# Side-chain replacements in a minibinder against a Bryobacterales cytochrome c

A surface rich in lysine and arginine poses a mixed chemical problem: their charged tips seek polar partners, while their long stems can pack against hydrocarbon. On this Bryobacterales cytochrome c, such residues surrounded methionines, alanines and glycines on a largely helical face. All structures and binding effects described here came from computation, not measurement.

Target sequence: MLKSIRYALLAAAVVAGVSFASEEPSPEHVKVMKDLGAQMGQLRKNVDVEKNALAMAESMKEVGRLWKDRKSDVGMKTCKESRDGALAVAKAAKADDKAGIAAGMKMIGAGCKGCHDVHREKVGENQYKIK

Starting binder, 83 residues: LFELLERKMRELQQTDDPKEFKRLLRQVRRLTRMAKREVKRLKKMAHGKEDKKEVRELEKSVNADETMAEALETFFAPEQSMN

Modelled complex:
């Protein structure tokens, strides 16, 4: 039946169009970025700083694994920088070290920006893909 | 001066308005420069252990505020609403 050949061509065109410019992040990647976003908002407002910094360090461990699976050297390096920054914030918060908190947050931000500049593509309003 | 800097830092950290954030960031940077100059002056005037300790704590606070402002500008700024 001619339907089988035309259906296959339409399916191939759809797959090629979806994959052409960039990649959709996995559900796991989306969830961990949402968790990080919430944790960052709390850190900015100086809310539960040690707790949120430790949670961020755990989330960055998962992000690092995701980039390792994709073999992204930049993703792994920037994720490590952010995780090291998060651990420094947690340590500084436990010690009531205002200067250490500020320095650690600077490290977190540098890592996040580094990865997003390389790997995040905006494809629509509030829509992002991995490039 | 130092109290004003701390108040503006708190406002900067709490705001969700990108335009207010940008304005407060400029104010914090200006206040930080002024506060650093005042710390330098106070270091020359400090007598005794207790006065020198207070100046060191002020210096630490001002330097921490400067670093925090840099961090907030880099990646912790509130998201732009419409542009």

Each trial altered the working design, the best binder so far, and was compared with it. Replacements always refer to the binder.

## 1. D16->Y/F76->I

Binder D16 formed salt bridges with target R44 and K45, while binder F76 lay against target M40, R44, M105 and I108. Predicted affinity for the double variant fell. Y16 offered only packing, and I76 reached only target R44. Lost charge pairing and reduced burial were both plausible causes, and the starting binder was kept.

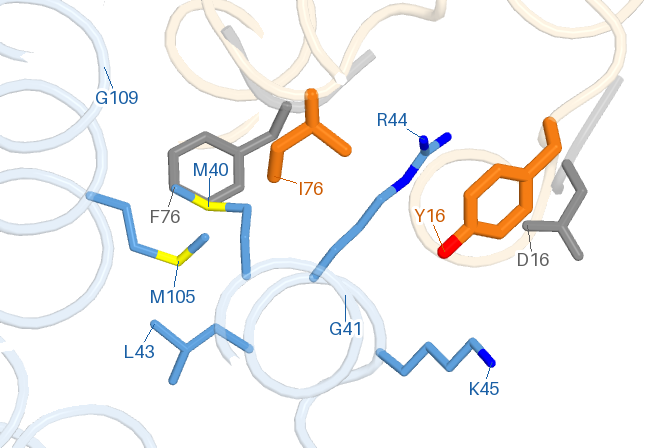
D16->Y/F76->I near target M40, R44, K45 and M105, with old side chains in gray, new ones in orange and target residues in blue. Here and below, any dashes link polar atoms that lie close in one sampled model; only those that persist from model to model count as bonds in the text.

## 2. P78->Q

Binder P78, in the third helix, only grazed target R44. With P78->Q, computed affinity rose sharply. The pose shifted: Q78 packed against target C112 and K113 and hydrogen-bonded to H116, while binder F75 gained target L43, R44 and M105. Removing a proline, which lacks a backbone amide hydrogen, probably helped the helix settle along the site. This variant became the working design.

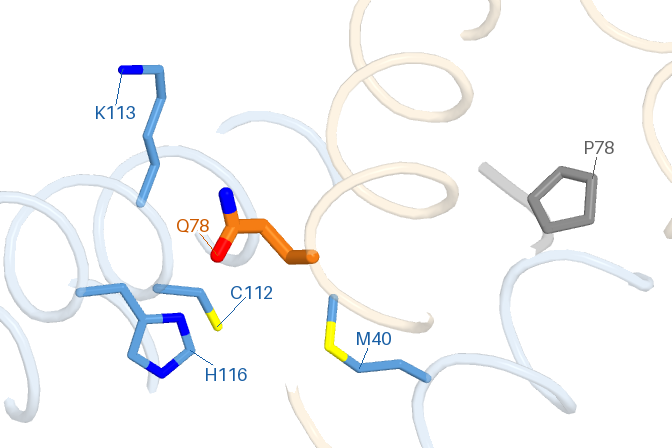
P78->Q near target C112, K113 and H116, with the earlier binder superposed on the variant's pose.

## 3. Q78->I

This replacement removed the glutamine that touched target C112, K113 and H116. Modelled engagement of the target persisted almost unchanged. I78 rested on target M40 and C112 without the hydrogen bond, suggesting that either polar or nonpolar contacts could serve here. Q78 was retained.

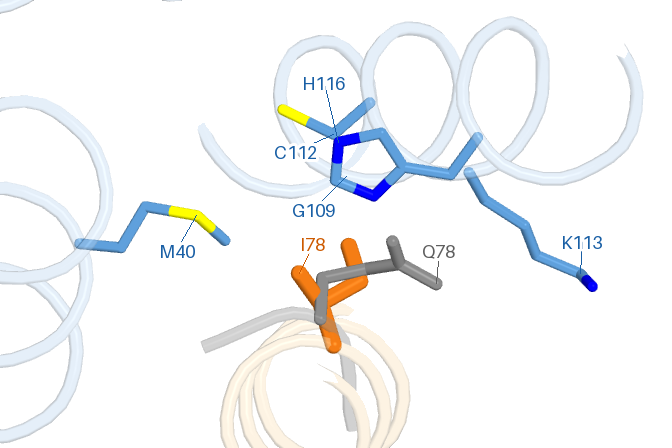
Q78->I beside target M40, C112, K113 and H116.

## 4. N83->Q

The binder's terminal N83 merely brushed target K34. Predicted affinity for N83->Q stayed about the same. The longer amide was equally peripheral, which probably explained the indifference, and it was not adopted.

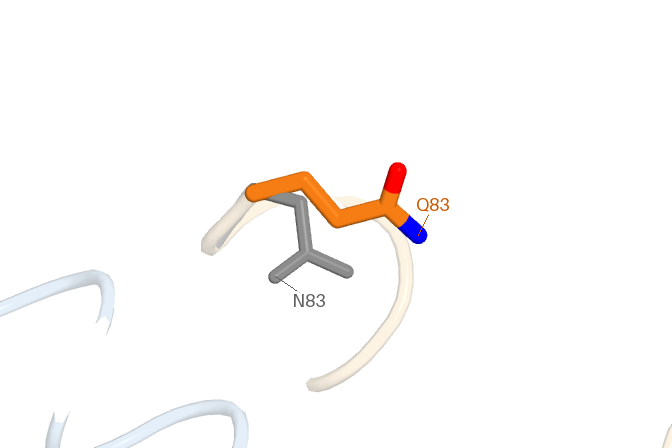
N83->Q, with no target residue near enough to draw.

## 5. E6->R/F76->S

Binder E6 paired with target K98, and binder F76 now leaned only on target R44. Relative to the working design, expected affinity fell. Neither new residue held a steady contact, and binder F75 also lost target R44. Charge repulsion or the missing ring could have been responsible, and the pair was discarded.

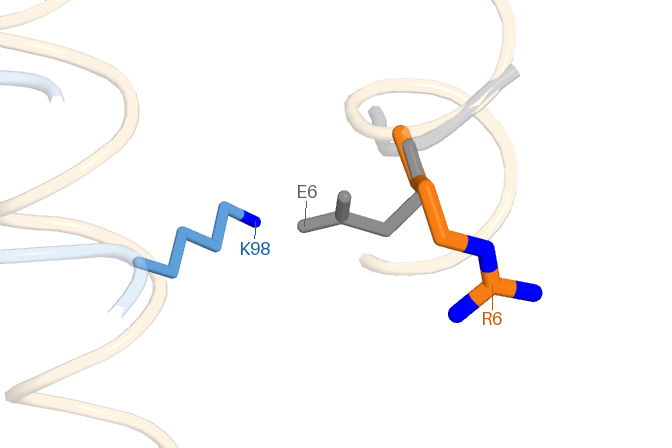
E6->R and target K98.

## 6. Q14->I/E79->K

Binder Q14 hydrogen-bonded to the backbone of target K45, while binder E79 touched target G41 and formed a salt bridge with R44. With both replaced, predicted affinity fell steeply, and no reliable pose emerged. Lysine facing arginine may have been repulsive, but isoleucine also removed a hydrogen-bonding side chain. Neither was kept.

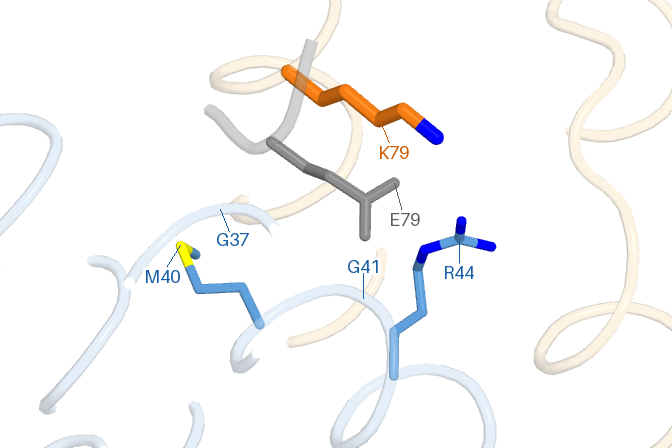
E79->K near target G41 and R44, with the variant superposed on the earlier design's pose.

## 7. L72->P/Q78->N

Binder L72 rested on target R44, and binder Q78 on target C112, K113 and H116. Computed engagement waned drastically, leaving no trustworthy placement of the binder. A proline within the main binding helix was a likely disruption, although the shorter reach of N78 may have contributed. The working design stood.

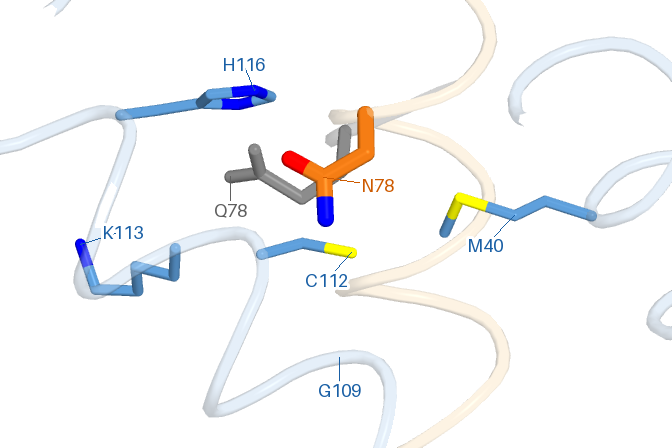
Q78->N near target C112, K113 and H116.

## 8. E6->L/N83->S

These replacements removed the salt bridge to target K98 and the glancing contact with target K34. Predicted affinity stayed about the same, and neither was adopted. L6 and S83 made no lasting contacts, so the E6 salt bridge appeared dispensable. The loss in trial 5 therefore more likely reflected the added positive charge or the missing F76 ring.

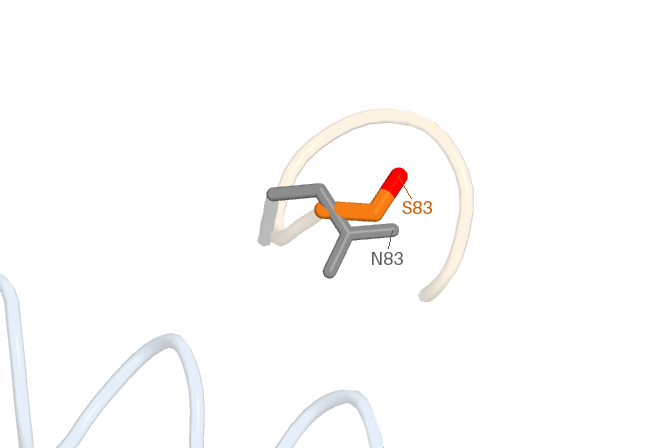
N83->S, with no target residue within drawing range.

## 9. M68->A/L72->M

Binder M68 covered target I101, A102 and M105, while binder L72 met target R44. For this variant, modelled affinity fell heavily. M72 preserved the arginine contact, whereas A68 scarcely reached target A102. Uncovering the hydrophobic patch seemed the likelier cause, though the pair was not separated. Both were dropped.

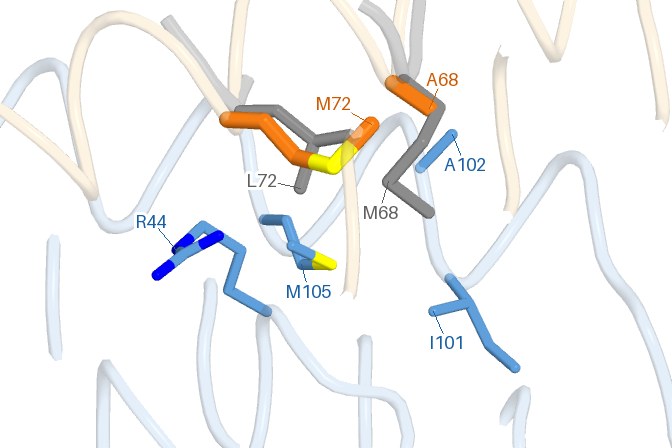
M68->A/L72->M beside target R44, I101, A102 and M105.

## 10. F75->I/M82->Q

Binder F75 contacted target M40, L43, R44, M105, I108 and G109; binder M82 contacted target M33, L36, G37, M40, C112 and H116. With both replaced, predicted affinity rose. I75 kept only target M40, but Q82 packed on target Y128, and the backbones of binder S81 and Q82 hydrogen-bonded to that residue. Binder T74 also gained target K113. This new anchorage may have outweighed the lost packing, although neither replacement could be credited alone. Both entered the working design.

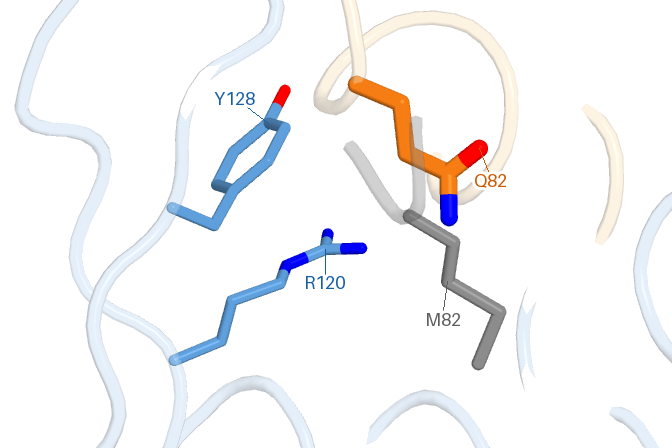
M82->Q near target R120 and Y128, with the earlier binder superposed on the variant's pose.

## 11. I75->F/F76->H

Binder I75 touched target M40, and binder F76 touched target R44. Computed engagement by the variant waned markedly. F75 recovered much of its former packing, but H76 found no steady partner, and binder M68, T74 and Q78 all lost contacts. The bulkier residue at 75 may have disturbed the helix's seating, or the histidine may have been at fault. The pair was rejected.

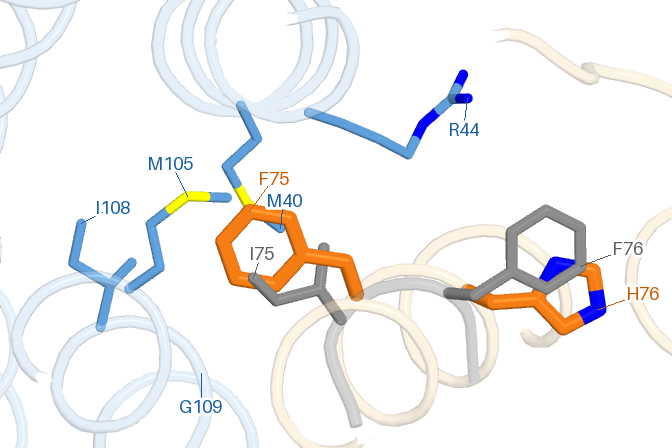
I75->F/F76->H near target M40, R44, M105, I108 and G109.

## 12. S61->E/T74->Q

Binder S61 hydrogen-bonded to target K98, and binder T74 lay against target G109 and K113. Predicted affinity went down substantially. Yet E61 formed a salt bridge with target K98, and Q74 kept the packing while adding a hydrogen bond to the backbone of target A110. The contacts did not explain the loss, and neither replacement was carried forward.

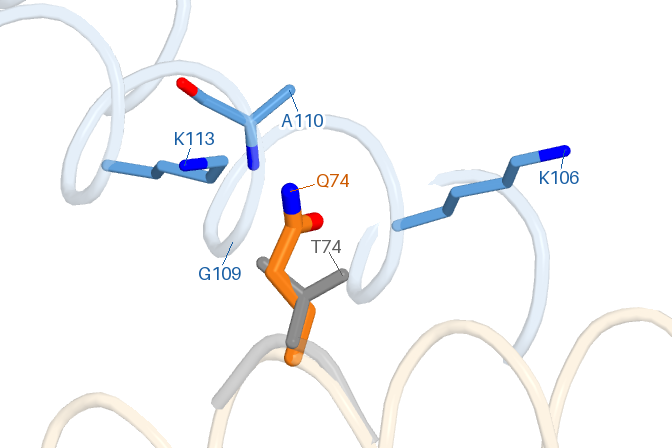
T74->Q beside target G109, A110 and K113.

## 13. D65->E/F76->W

Binder D65 paired with target K98, while binder F76 packed against target R44. Expected affinity for this variant fell. W76 still met the arginine, but E65 lost the salt bridge, and binder S61 and A64 also parted from target K98. The longer acid may have fitted poorly, though a cost from tryptophan could not be excluded. The working design was unchanged.

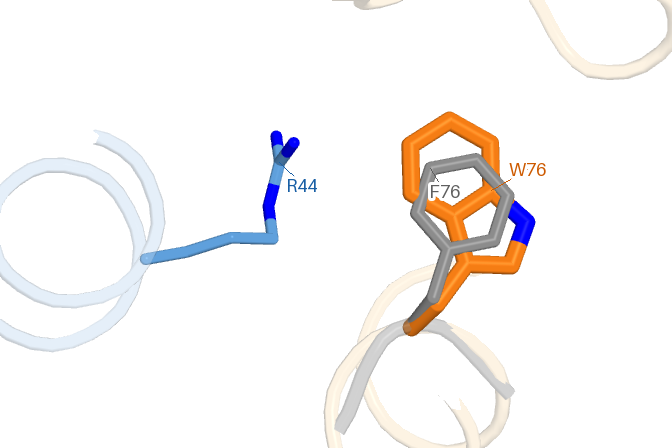
F76->W and target R44.

## 14. F76->H

Here the phenylalanine resting on target R44 was replaced alone. Modelled affinity fell, and F76 was retained. H76 held no stable contact, suggesting that the smaller, more polar ring suited the arginine less well. The loss was milder than in trial 11, implying that restoring F75 had added to that decline.

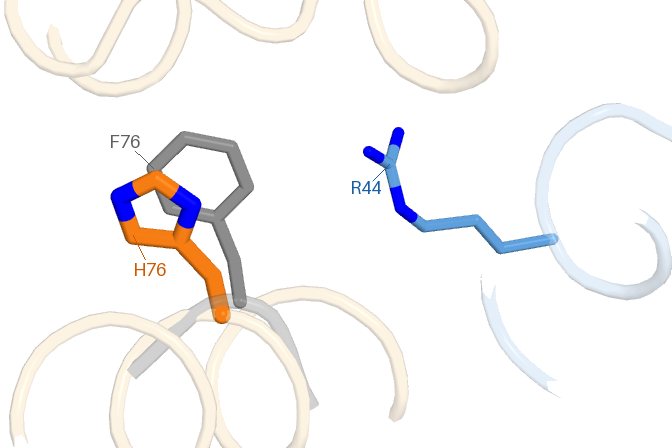
F76->H and target R44.

## 15. S81->L

Binder S81 hydrogen-bonded to target R120 and, through its backbone, to target Y128. Predicted engagement persisted at about the same level. L81 packed against the arginine and kept the backbone bond, so packing apparently compensated for the hydroxyl. Serine stayed in place.

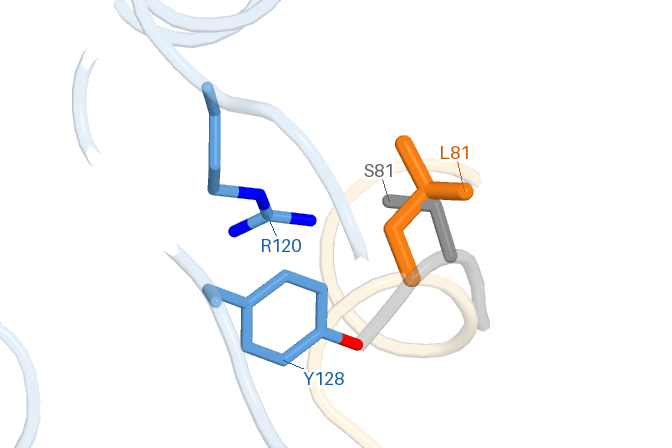
S81->L beside target R120 and Y128.

## 16. T67->M

Binder T67 sat against target A102 and K106. Computed affinity for T67->M went down. Methionine kept those partners and added target A103, so the contacts gave no clear explanation, though a long, flexible chain may have been costly to order. Threonine was kept.

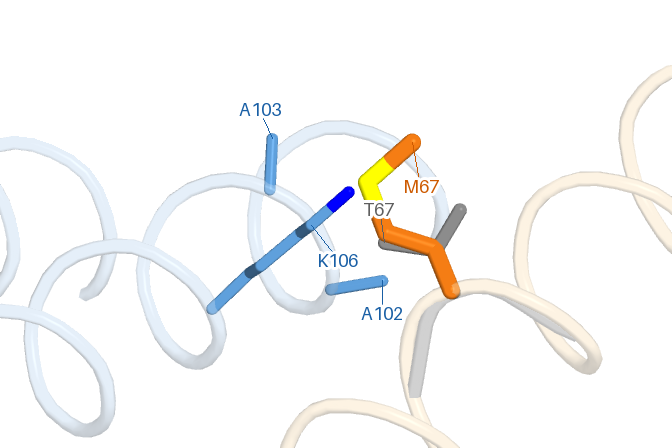
T67->M near target A102, A103 and K106.

## 17. M68->E

Binder M68 lay across target I101, A102 and M105. With glutamate there, predicted affinity fell, and the replacement was rejected. E68 still touched target A102 and M105 but lost I101, and it probably paid for placing a charge against nonpolar surface. This agreed with the loss that accompanied alanine in trial 9.

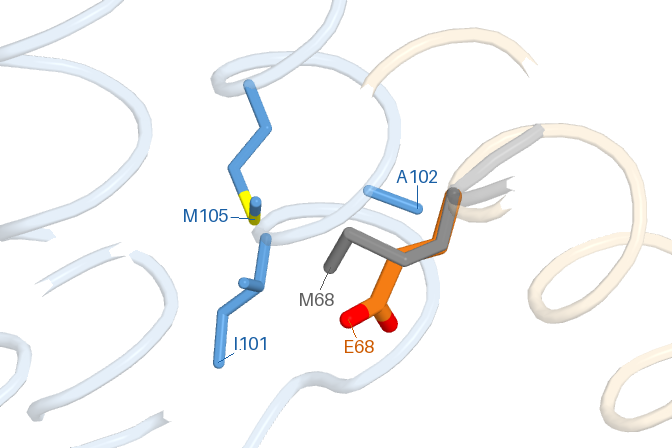
M68->E beside target I101, A102 and M105.

## The resulting design and the demands of the site

The best design carried F75->I/P78->Q/M82->Q. Its predicted affinity far exceeded that of the starting binder, and its interface was modelled with confidence.

Final binder: LFELLERKMRELQQTDDPKEFKRLLRQVRRLTRMAKREVKRLKKMAHGKEDKKEVRELEKSVNADETMAEALETIFAQEQSQN

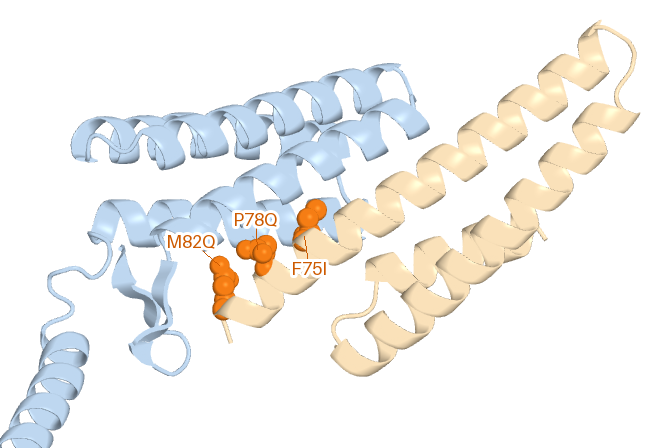
The final complex, with the target in pale blue, the binder in pale orange and side chains differing from the start as orange spheres.

The predictions favored an unbroken third helix along the target's helical face. On the binder, they preferred methionine at 68 over target I101, A102 and M105, phenylalanine at 76 against target R44, and a compact threonine at 67. Position 78 accepted glutamine or isoleucine. I75 and Q82 were favored as a pair, accompanied by backbone hydrogen bonds to target Y128.

Binder acids lined the basic rim: D16 against target R44 and K45, E79 against R44, D65 against K98, and E70 against K106. Their individual worth was not isolated, while binder positions 6, 81 and 83 tolerated some change.

The predictions argued against proline in the binding helix, charge at 68 and histidine at 76. Less certainly, because the evidence came from paired replacements, they disfavored turning acids into bases, shrinking residue 68, and lengthening the side chains at 61, 65 and 74. Additional contacts alone did not ensure higher predicted affinity.